Student: The target is a C2H2-type domain-containing protein from Actinomycetes: MTDEAARWDRYATLLPPAEAQEFTDCRQIGEQEAGLDLLVTTLLKHRVPISDTTRAEIAVAAEEWGVWGTLAPDLGRCVDGGPGDGSLKLIEQADAVRADPFVVVPWLACPRCDRTLARMHHREGWGDHSLGAIRYVLSDGDAPVGLFDRETLWDAVTELRSPCGRFAREPRY

The starting binder is a nanobody, numbered sequentially along its chain: QLQLVESGGGLVQAGGSMRLSCAASRNFEGYLNGWHRQAPGKQRELVAKILLDFADYADSVKGRFTISRDNTKNTVYLQMNSLKVEDTAVYYCAALNPVTNRKYWGQGTQVTVSS

Backbone model:
């Protein structure tokens, strides 16, 4: 079972049986964009509480599948179900940092420490930036400690929610 | 506090080559790295920049200069080929923290190209 399949199985438990089946079918046939839209729409319509961790994980899936910009408003309107396992949180109000030629927008946080993951965009024209992120910046406080792309986005999330303190990177012996 | 130290500058004949190095005091993989230069009486100008595997160059040095990075040594390089007298300048290594927009600069290294 892939990590995606396991995550989608967990999200399906939040849905009524018919929608849960449709959601699962979307992943199985490669229509993840449609599945994520169904998920967020159904959670909002039925006022299903979702934890901070679940909300943040759905945001990552939406970014991975290129629909974060479309789904973000409705996902933000879903009912708050508390912290969950406390490993991950979506940053609700984030000030963009201009780091020419890029714009960097804080996006996800570890609730237990200063680590964050930000979306990095190209700045385009006056004040504008690209619709999709080109990179993701993992930070420990003010220090950038890693760069990721869409193909490694879930690796970045894994590092973000790892136990706080020194990075548990492989030591050289 | 990130510290940057340049090396490799000096005197070179026109048409020659030189490689500059910039060693960082810690891992700076998440930073935007660049080389700037300042000729006598002129403003500092960007020469080359690199982020991860993406590099970009000023028009005046395209095809002659190459920026590169060795993450295992926390070092960024500027390979300068086909040097011209107009390349004479103090060259500065820079790192931009994209999270804070803070810039860090090295001390600079003189490159002098003689005719």
């Amino acid at each position: 079972m892939t990590d995606e399949a396991a995550r989608w199985d967990r999200y399906a438990t939040l849905l009524p049986p018919a929608e849960a089946q449709e959601f699962t079918d979307c992943r199985q046939i490669g229509e993840q964009e449609a599945g994520l839209d169904l998920l967020v729409t159904t959670l909002l319509k039925h006022r299903v509480p979702i934890s901070d961790t679940t909300r943040a994980e759905i945001a990552v899936a939406a970014e991975e599948w290129g629909v974060w910009g479309t789904l973000a408003p409705d996902l933000g309107r879903c009912v708050d179900g508390g912290p969950g396992d406390g490993s991950l949180k979506l940053i609700e109000q984030a000030d963009a940092v201009r780091a020419d030629p890029f714009v960097v927008v804080p996006w996800l946080a570890c609730p237990r420490c200063d680590r964050t993951l930000a979306r990095m965009h190209h700045r385009e024209g006056w004040g504008d930036h690209s619709l999709g992120a080109i990179r993701y910046v993992l930070s420990d406080g003010d220090a950038p400690v890693g760069l990721f792309d869409r193909e490694t986005l879930w690796d970045a999330v894994t590092e973000l929610r790892s136990p706080c303190g020194r990075f548990a990177r492989e030591p050289r012996y | 506090q990130l510290q940057l130290v340049e090396s490799g500058g000096g005197l070179v004949q026109a048409g020659g080559s030189m490689r500059l190095s910039c060693a960082a005091s810690r891992n700076f993989e998440g930073y935007l790295n660049g080389w700037h230069r300042q000729a006598p009486g002129k403003q500092r100008e960007l020469v080359a920049k690199i982020l991860l595997d993406f590099a970009d160059y000023a028009d005046s040095v395209k095809g002659r200069f190459t920026i590169s990075r060795d993450n295992t040594k926390n070092t960024v390089y500027l390979q300068m080929n086909s040097l011209k007298v107009e390349d004479t300048a103090v060259y500065y290594c820079a790192a931009l923290n994209p999270v804070t927009n803070r810039k860090y600069w090295g001390q600079g290294t003189q490159v002098t190209v003689s005719s």

Tutor: All structures and outcomes here are computed predictions, untested by experiment.

Student: Would you expect G30A, in the binder's CDR1 loop, to destabilise the complex?

Tutor: No, the complex is predicted to be stabilised. Glycine only grazes the target's P144 and L147, whereas alanine rests against P144, although the binder's N101 loosens its contact with target R98. The added methyl group probably fills a small space and may also steady the loop. This variant becomes the incumbent, the best design so far, on which the next replacement is made.

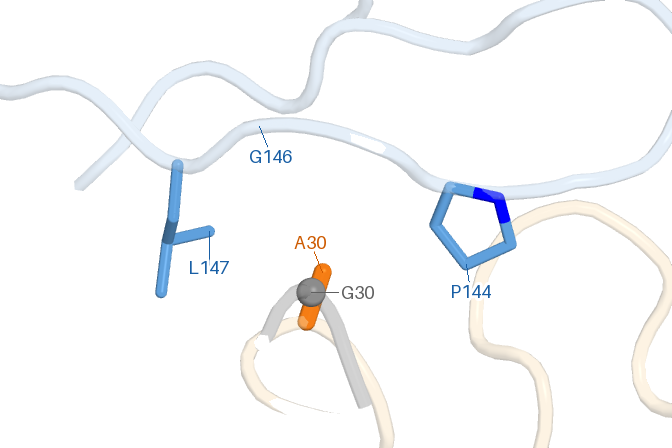
G30A beside target P144, G146 and L147, with the old side chain gray, the new one orange and target residues blue. Dashes in these pictures mark polar contacts in a single prediction; the text goes by what most predictions agree on, which may be fewer bonds.

Student: Is the Y31F variant worth synthesizing if my goal is tighter binding?

Tutor: No, it is predicted to bind worse, so Y31 stays. Both rings lie against the target's P144 from this CDR1 position. The tyrosine hydroxyl seems to matter, but the contacts don't show why.

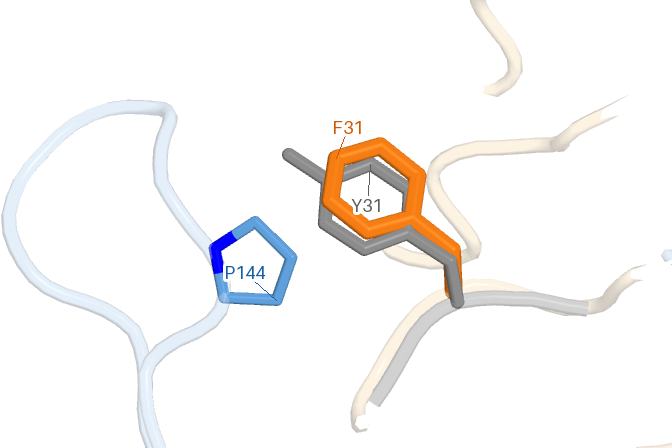
Y31F beside target P144.

Student: What does A30K/N97H do to binding?

Tutor: It greatly weakens predicted binding. In the incumbent, A30 and the CDR3 residue N97 both touch the target's P144, and N97 hydrogen-bonds to the backbone of target D142. The variant cannot be placed reliably on the target. A long, charged lysine may crowd the site, or histidine may miss the hydrogen bond, but the two effects can't be separated.

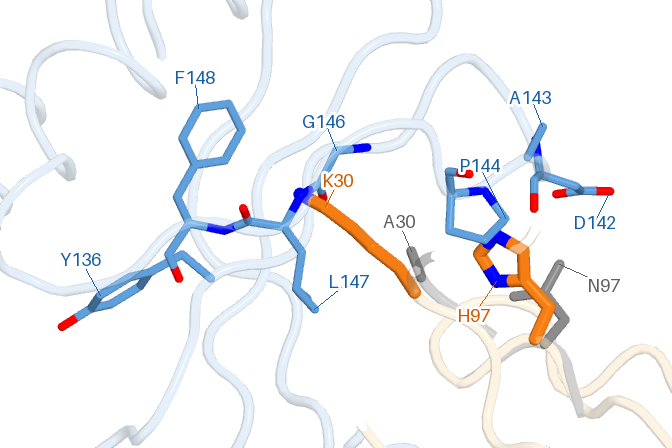
A30K/N97H laid onto the incumbent's pose, near target D142, P144 and L147.

Student: Is N101G, in CDR3, tolerated without loss of affinity?

Tutor: Yes, with predicted affinity about unchanged. N101 only brushes the target's V97, R98 and A99, and glycine keeps a faint touch on V97. Elsewhere, binder A30 gains contact with target G146, and binder V99 with target S139 and P144, without a net benefit. The incumbent keeps N101.

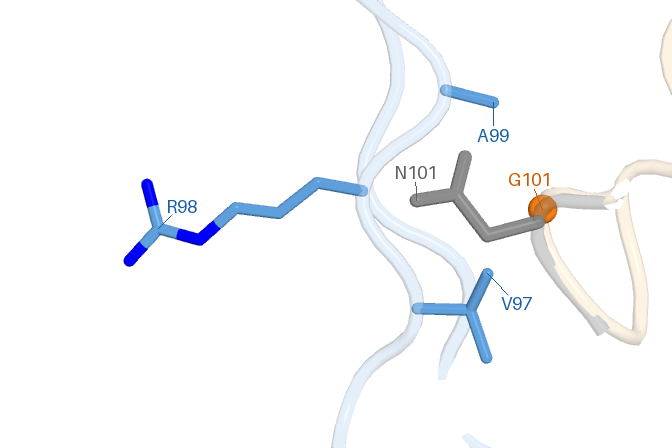
N101G beside target V97, R98 and A99.

Student: Weaker or stronger: the binder with N101D?

Tutor: Neither, by the prediction. Aspartate might be expected to pair with the target's positive R98, but it merely skims that residue and V97, forming no salt bridge. Position 101 seems to contribute little in this incumbent, which stays as it is.

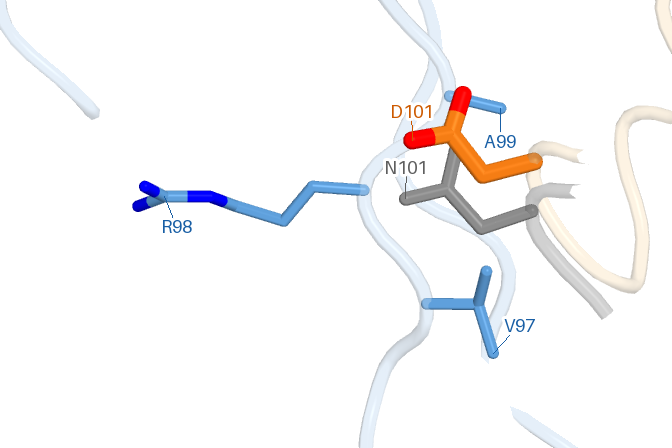
N101D beside target V97, R98 and A99.

Student: Would you expect Y31I/L96R to destabilise the complex?

Tutor: Yes, the prediction is a large destabilisation. The incumbent sets Y31 against the target's P144 and L96, in CDR3, against its A99, while the variant has no dependable binding arrangement. Losing a flat ring against proline could hurt, as could bringing a charge up to a nonpolar alanine. Neither replacement is kept.

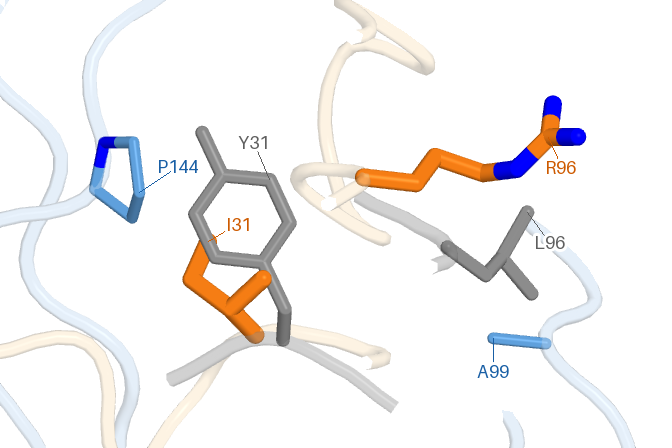
Y31I/L96R with target A99 and P144.

Student: Is A30Y/L32D worth making for tighter binding?

Tutor: No, it is expected to bind far worse. The incumbent's A30 sits against target P144, and its CDR1 neighbour L32 lightly touches target F102. With no trustworthy placement for the variant, I can only infer that tyrosine is too bulky at 30, that aspartate is poorly suited to an aromatic neighbour, or both.

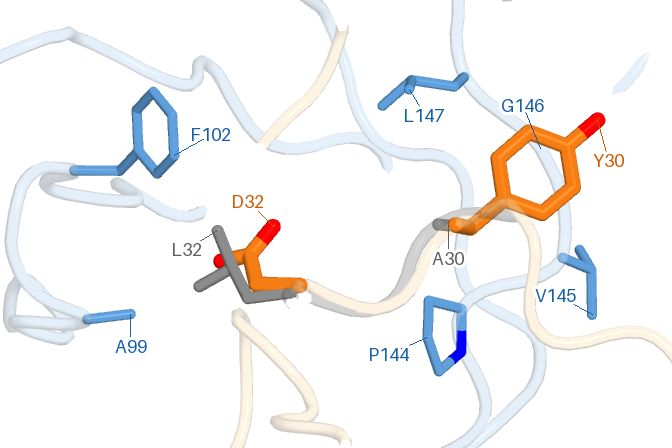
A30Y/L32D laid onto the incumbent's pose, near target F102, P144 and L147.

Student: What does Y31G/N97I do to binding?

Tutor: Modelled binding becomes much weaker, and where the variant would sit is uncertain. Glycine removes the ring that covers the target's P144, and isoleucine has no polar side-chain group to bond with the backbone of target D142. Either loss could undermine the hold on this stretch, and the incumbent stands.

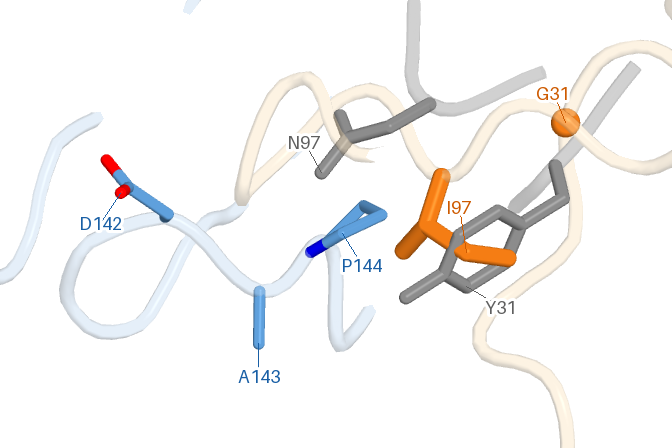
Y31G/N97I laid onto the incumbent's pose, near target D142, A143 and P144.

Student: Is D53Y/N97V tolerated without loss of affinity?

Tutor: No, predicted affinity falls. In CDR2, residue 53 only grazes the target's R135, before and after. Valine at 97 still meets target P144 but loses the hydrogen bond to D142. The binder's L96 and T100 also lose their contacts with target A99 and D142. That suggests N97 helps position CDR3, although D53Y may share the blame.

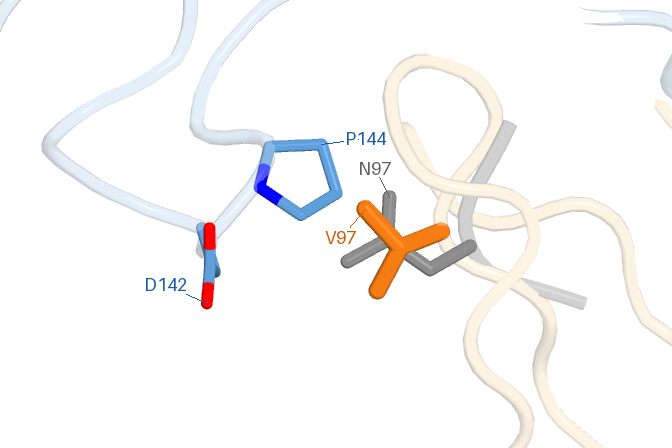
N97V beside target D142 and P144.

Student: Weaker or stronger: the binder with L96F?

Tutor: Weaker, according to the prediction, so L96 stays. Leucine and phenylalanine both lean on the target's A99, so the contacts don't explain the difference. A rigid ring may simply fit less well there than a branched chain.

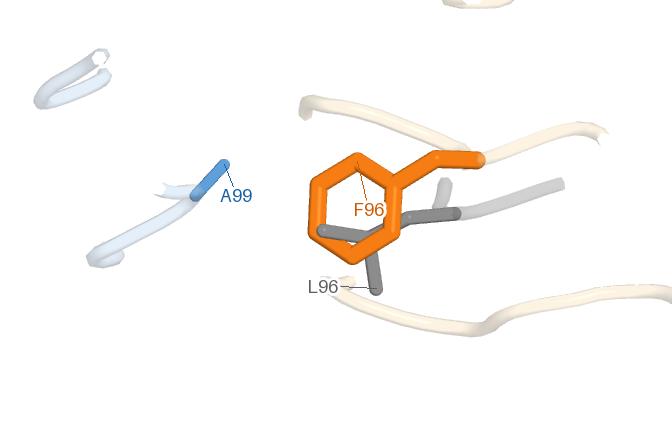
L96F beside target A99.

Student: Would you expect P98Y to destabilise the complex?

Tutor: Yes, it is predicted to be severely destabilised. The incumbent's P98, in CDR3, nestles against the target's M120, and the tyrosine variant finds no convincing position. Proline is compact and restricts the backbone, so a large aromatic residue could both crowd this surface and change the loop's shape.

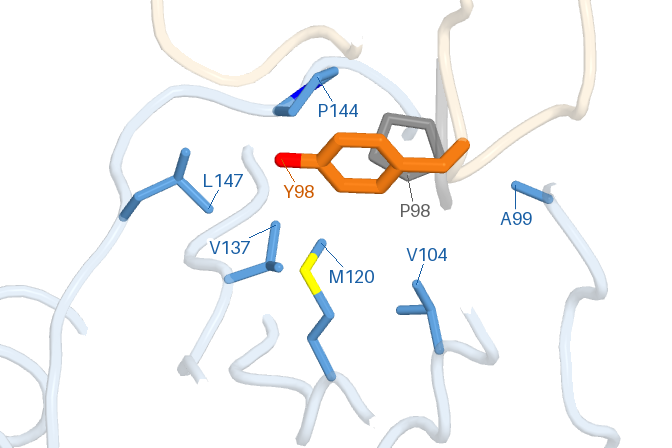
P98Y among target V104, M120, V137 and P144.

Student: Is T100Y/N101D worth synthesizing for tighter binding?

Tutor: No, its computed binding is far worse. The incumbent's T100 touches the target's loop residue D142, while the variant's contacts can't be assigned with confidence. Since N101D alone changes little, suspicion falls on T100Y or on the combination. The long aromatic side chain may not fit beside that loop.

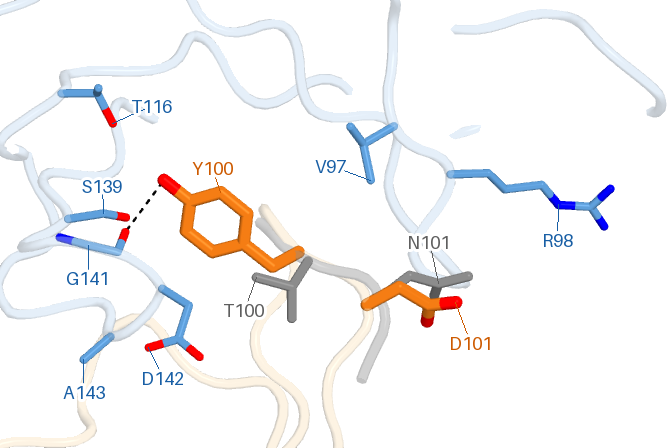
T100Y/N101D near target V97, R98, S139 and D142.

Student: What does L52W, in CDR2, do to binding?

Tutor: Nothing notable; predicted binding holds steady. Tryptophan lies against the target's R135 and L147 just as leucine does, and the binder's D53 gains a salt bridge with R135. The larger side chain and the charge pair bring no net advantage, so the replacement isn't kept.

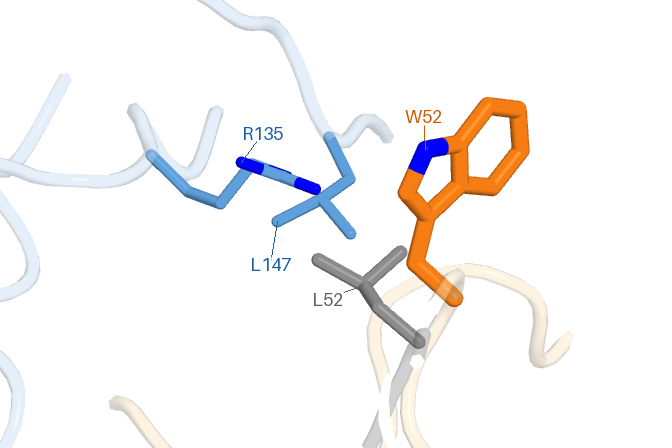
L52W beside target R135 and L147.

Student: Is L52A tolerated without loss of affinity?

Tutor: Yes, and predicted affinity even improves, so L52A joins G30A in the incumbent. Alanine hardly reaches the target's R135 and L147, which leucine presses against, and binder D53 gains the salt bridge with R135. That bridge also appears with tryptophan, so it can't be the whole explanation. Perhaps a small residue allows the pairing without the cost of fitting bulk beside it.

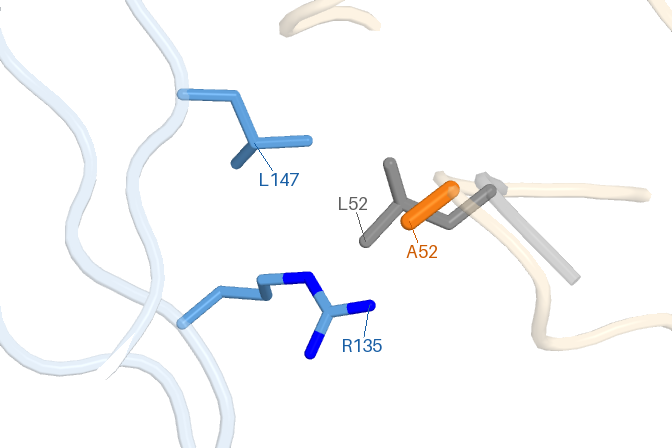
L52A beside target R135 and L147.

Student: Weaker or stronger: the binder with L51P?

Tutor: Weaker, in the prediction. From CDR2, L51 covers a hydrophobic patch made of the target's F102, M120 and L147, whereas proline keeps only a glancing contact with F102. The binder's P98 and V99 gain contact with target P144, apparently too little to compensate. Proline may also distort the backbone here, and L51 stays.

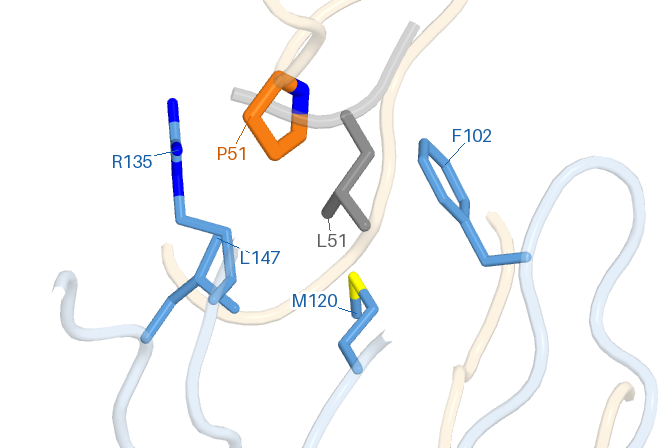
L51P among target F102, M120, R135 and L147.

Student: Would you expect F54Y/T100I to destabilise the complex?

Tutor: No, it is predicted to be stabilised, and both replacements enter the incumbent. In CDR2, F54 contacts the target's F102, I134 and R135, while tyrosine keeps F102 and exchanges the others for P101 and H122. Its hydroxyl may suit the polar histidine nearby. Isoleucine at 100 touches target D142 as threonine does, perhaps because both branch close to the backbone, and binder N101 settles against target A99. Neither replacement can be credited alone.

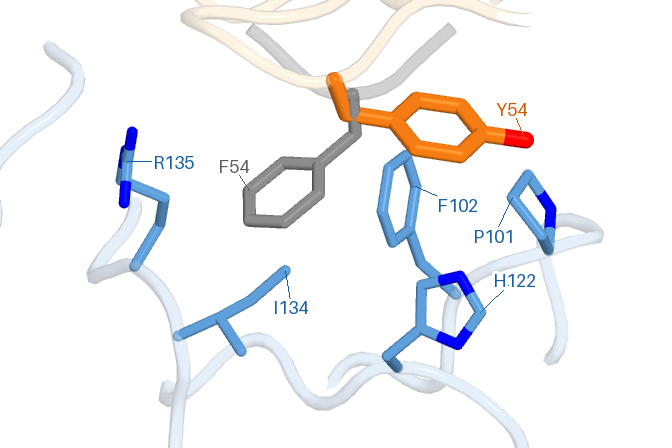
F54Y among target P101, F102, H122, I134 and R135.

Student: Is A55I/R102E worth making if I want tighter binding?

Tutor: Yes, likely worth it: predicted binding improves, and both replacements are carried forward. Neither binder position, 55 in CDR2 or 102 in CDR3, has a lasting contact with the target before or after. The one gain is between binder A30 and target L147. An indirect effect on loop shape or overall charge is possible, but the contacts leave the cause open.

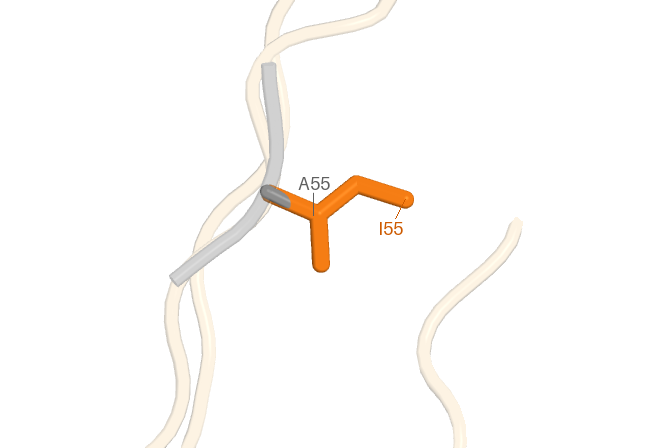
A55I, with no target residue close enough to be drawn.

Student: What does Y54L/N101V do to binding?

Tutor: It sharply weakens predicted binding, so the incumbent stays. Leucine at 54 keeps the target's F102 but loses P101 and H122. In this incumbent, N101 touches target R98 and A99 and hydrogen-bonds to the R98 backbone, whereas valine retains only A99. The binder's E29 and A30 also come away from target L147. All three loops lose contacts, and either replacement could be responsible.

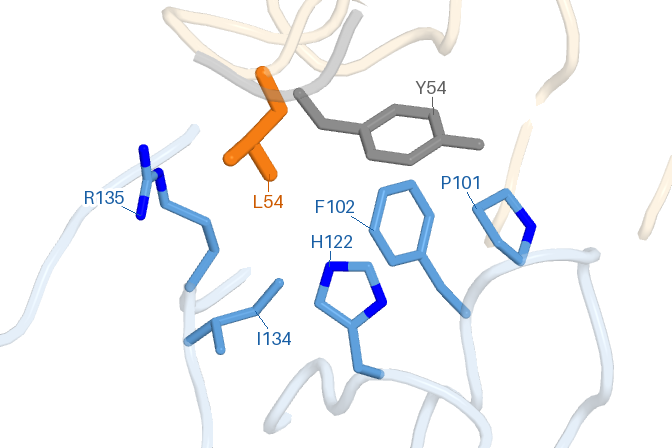
Y54L among target P101, F102, H122, I134 and R135.

Student: Which design comes out best overall?

Tutor: The one carrying G30A/L52A/F54Y/A55I/T100I/R102E. It is predicted to bind far better than the starting nanobody, and its interface is modelled with confidence. Its sequence is: QLQLVESGGGLVQAGGSMRLSCAASRNFEAYLNGWHRQAPGKQRELVAKILADYIDYADSVKGRFTISRDNTKNTVYLQMNSLKVEDTAVYYCAALNPVINEKYWGQGTQVTVSS

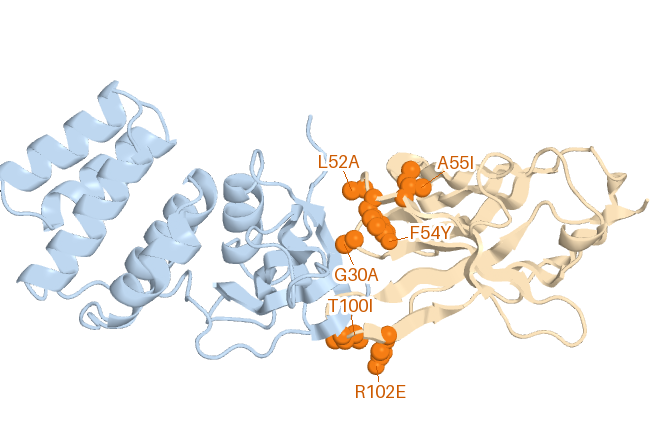
The whole final complex, with the target pale blue, the binder pale orange and the side chains that differ from the start as orange spheres.

Student: So what does this target want from a binder?

Tutor: The predictions favor close nonpolar contact with the target's strands, supported by a few polar links. Around target P144, they favor a small alanine at binder position 30, tyrosine over phenylalanine at 31, and asparagine at 97, which also bonds to the backbone of target D142. On the target's F102, M120 and L147 patch, they favor leucine at 51, with the binder's L32 on F102 and its compact P98 on M120. Leucine at 96 suits target A99.

In CDR2, they favor alanine at 52, next to a D53 that pairs with target R135. Tyrosine at 54, reaching target P101, F102 and H122, is favored together with isoleucine at 100. The binder's I55 and E102 are likewise supported only as a pair. Position 101 accepts glycine or aspartate in an earlier incumbent, but asparagine there bonds to the target's R98 backbone in the final design, so that freedom may not carry over.

The predictions argue against proline at 51 and against the aromatic replacements L96F and P98Y. With less certainty, because the evidence comes from paired replacements, they also disfavor bulk at 30, charge at 32 or 96, tyrosine at 100, losing the ring at 31 or 54, and giving up the asparagine at 97.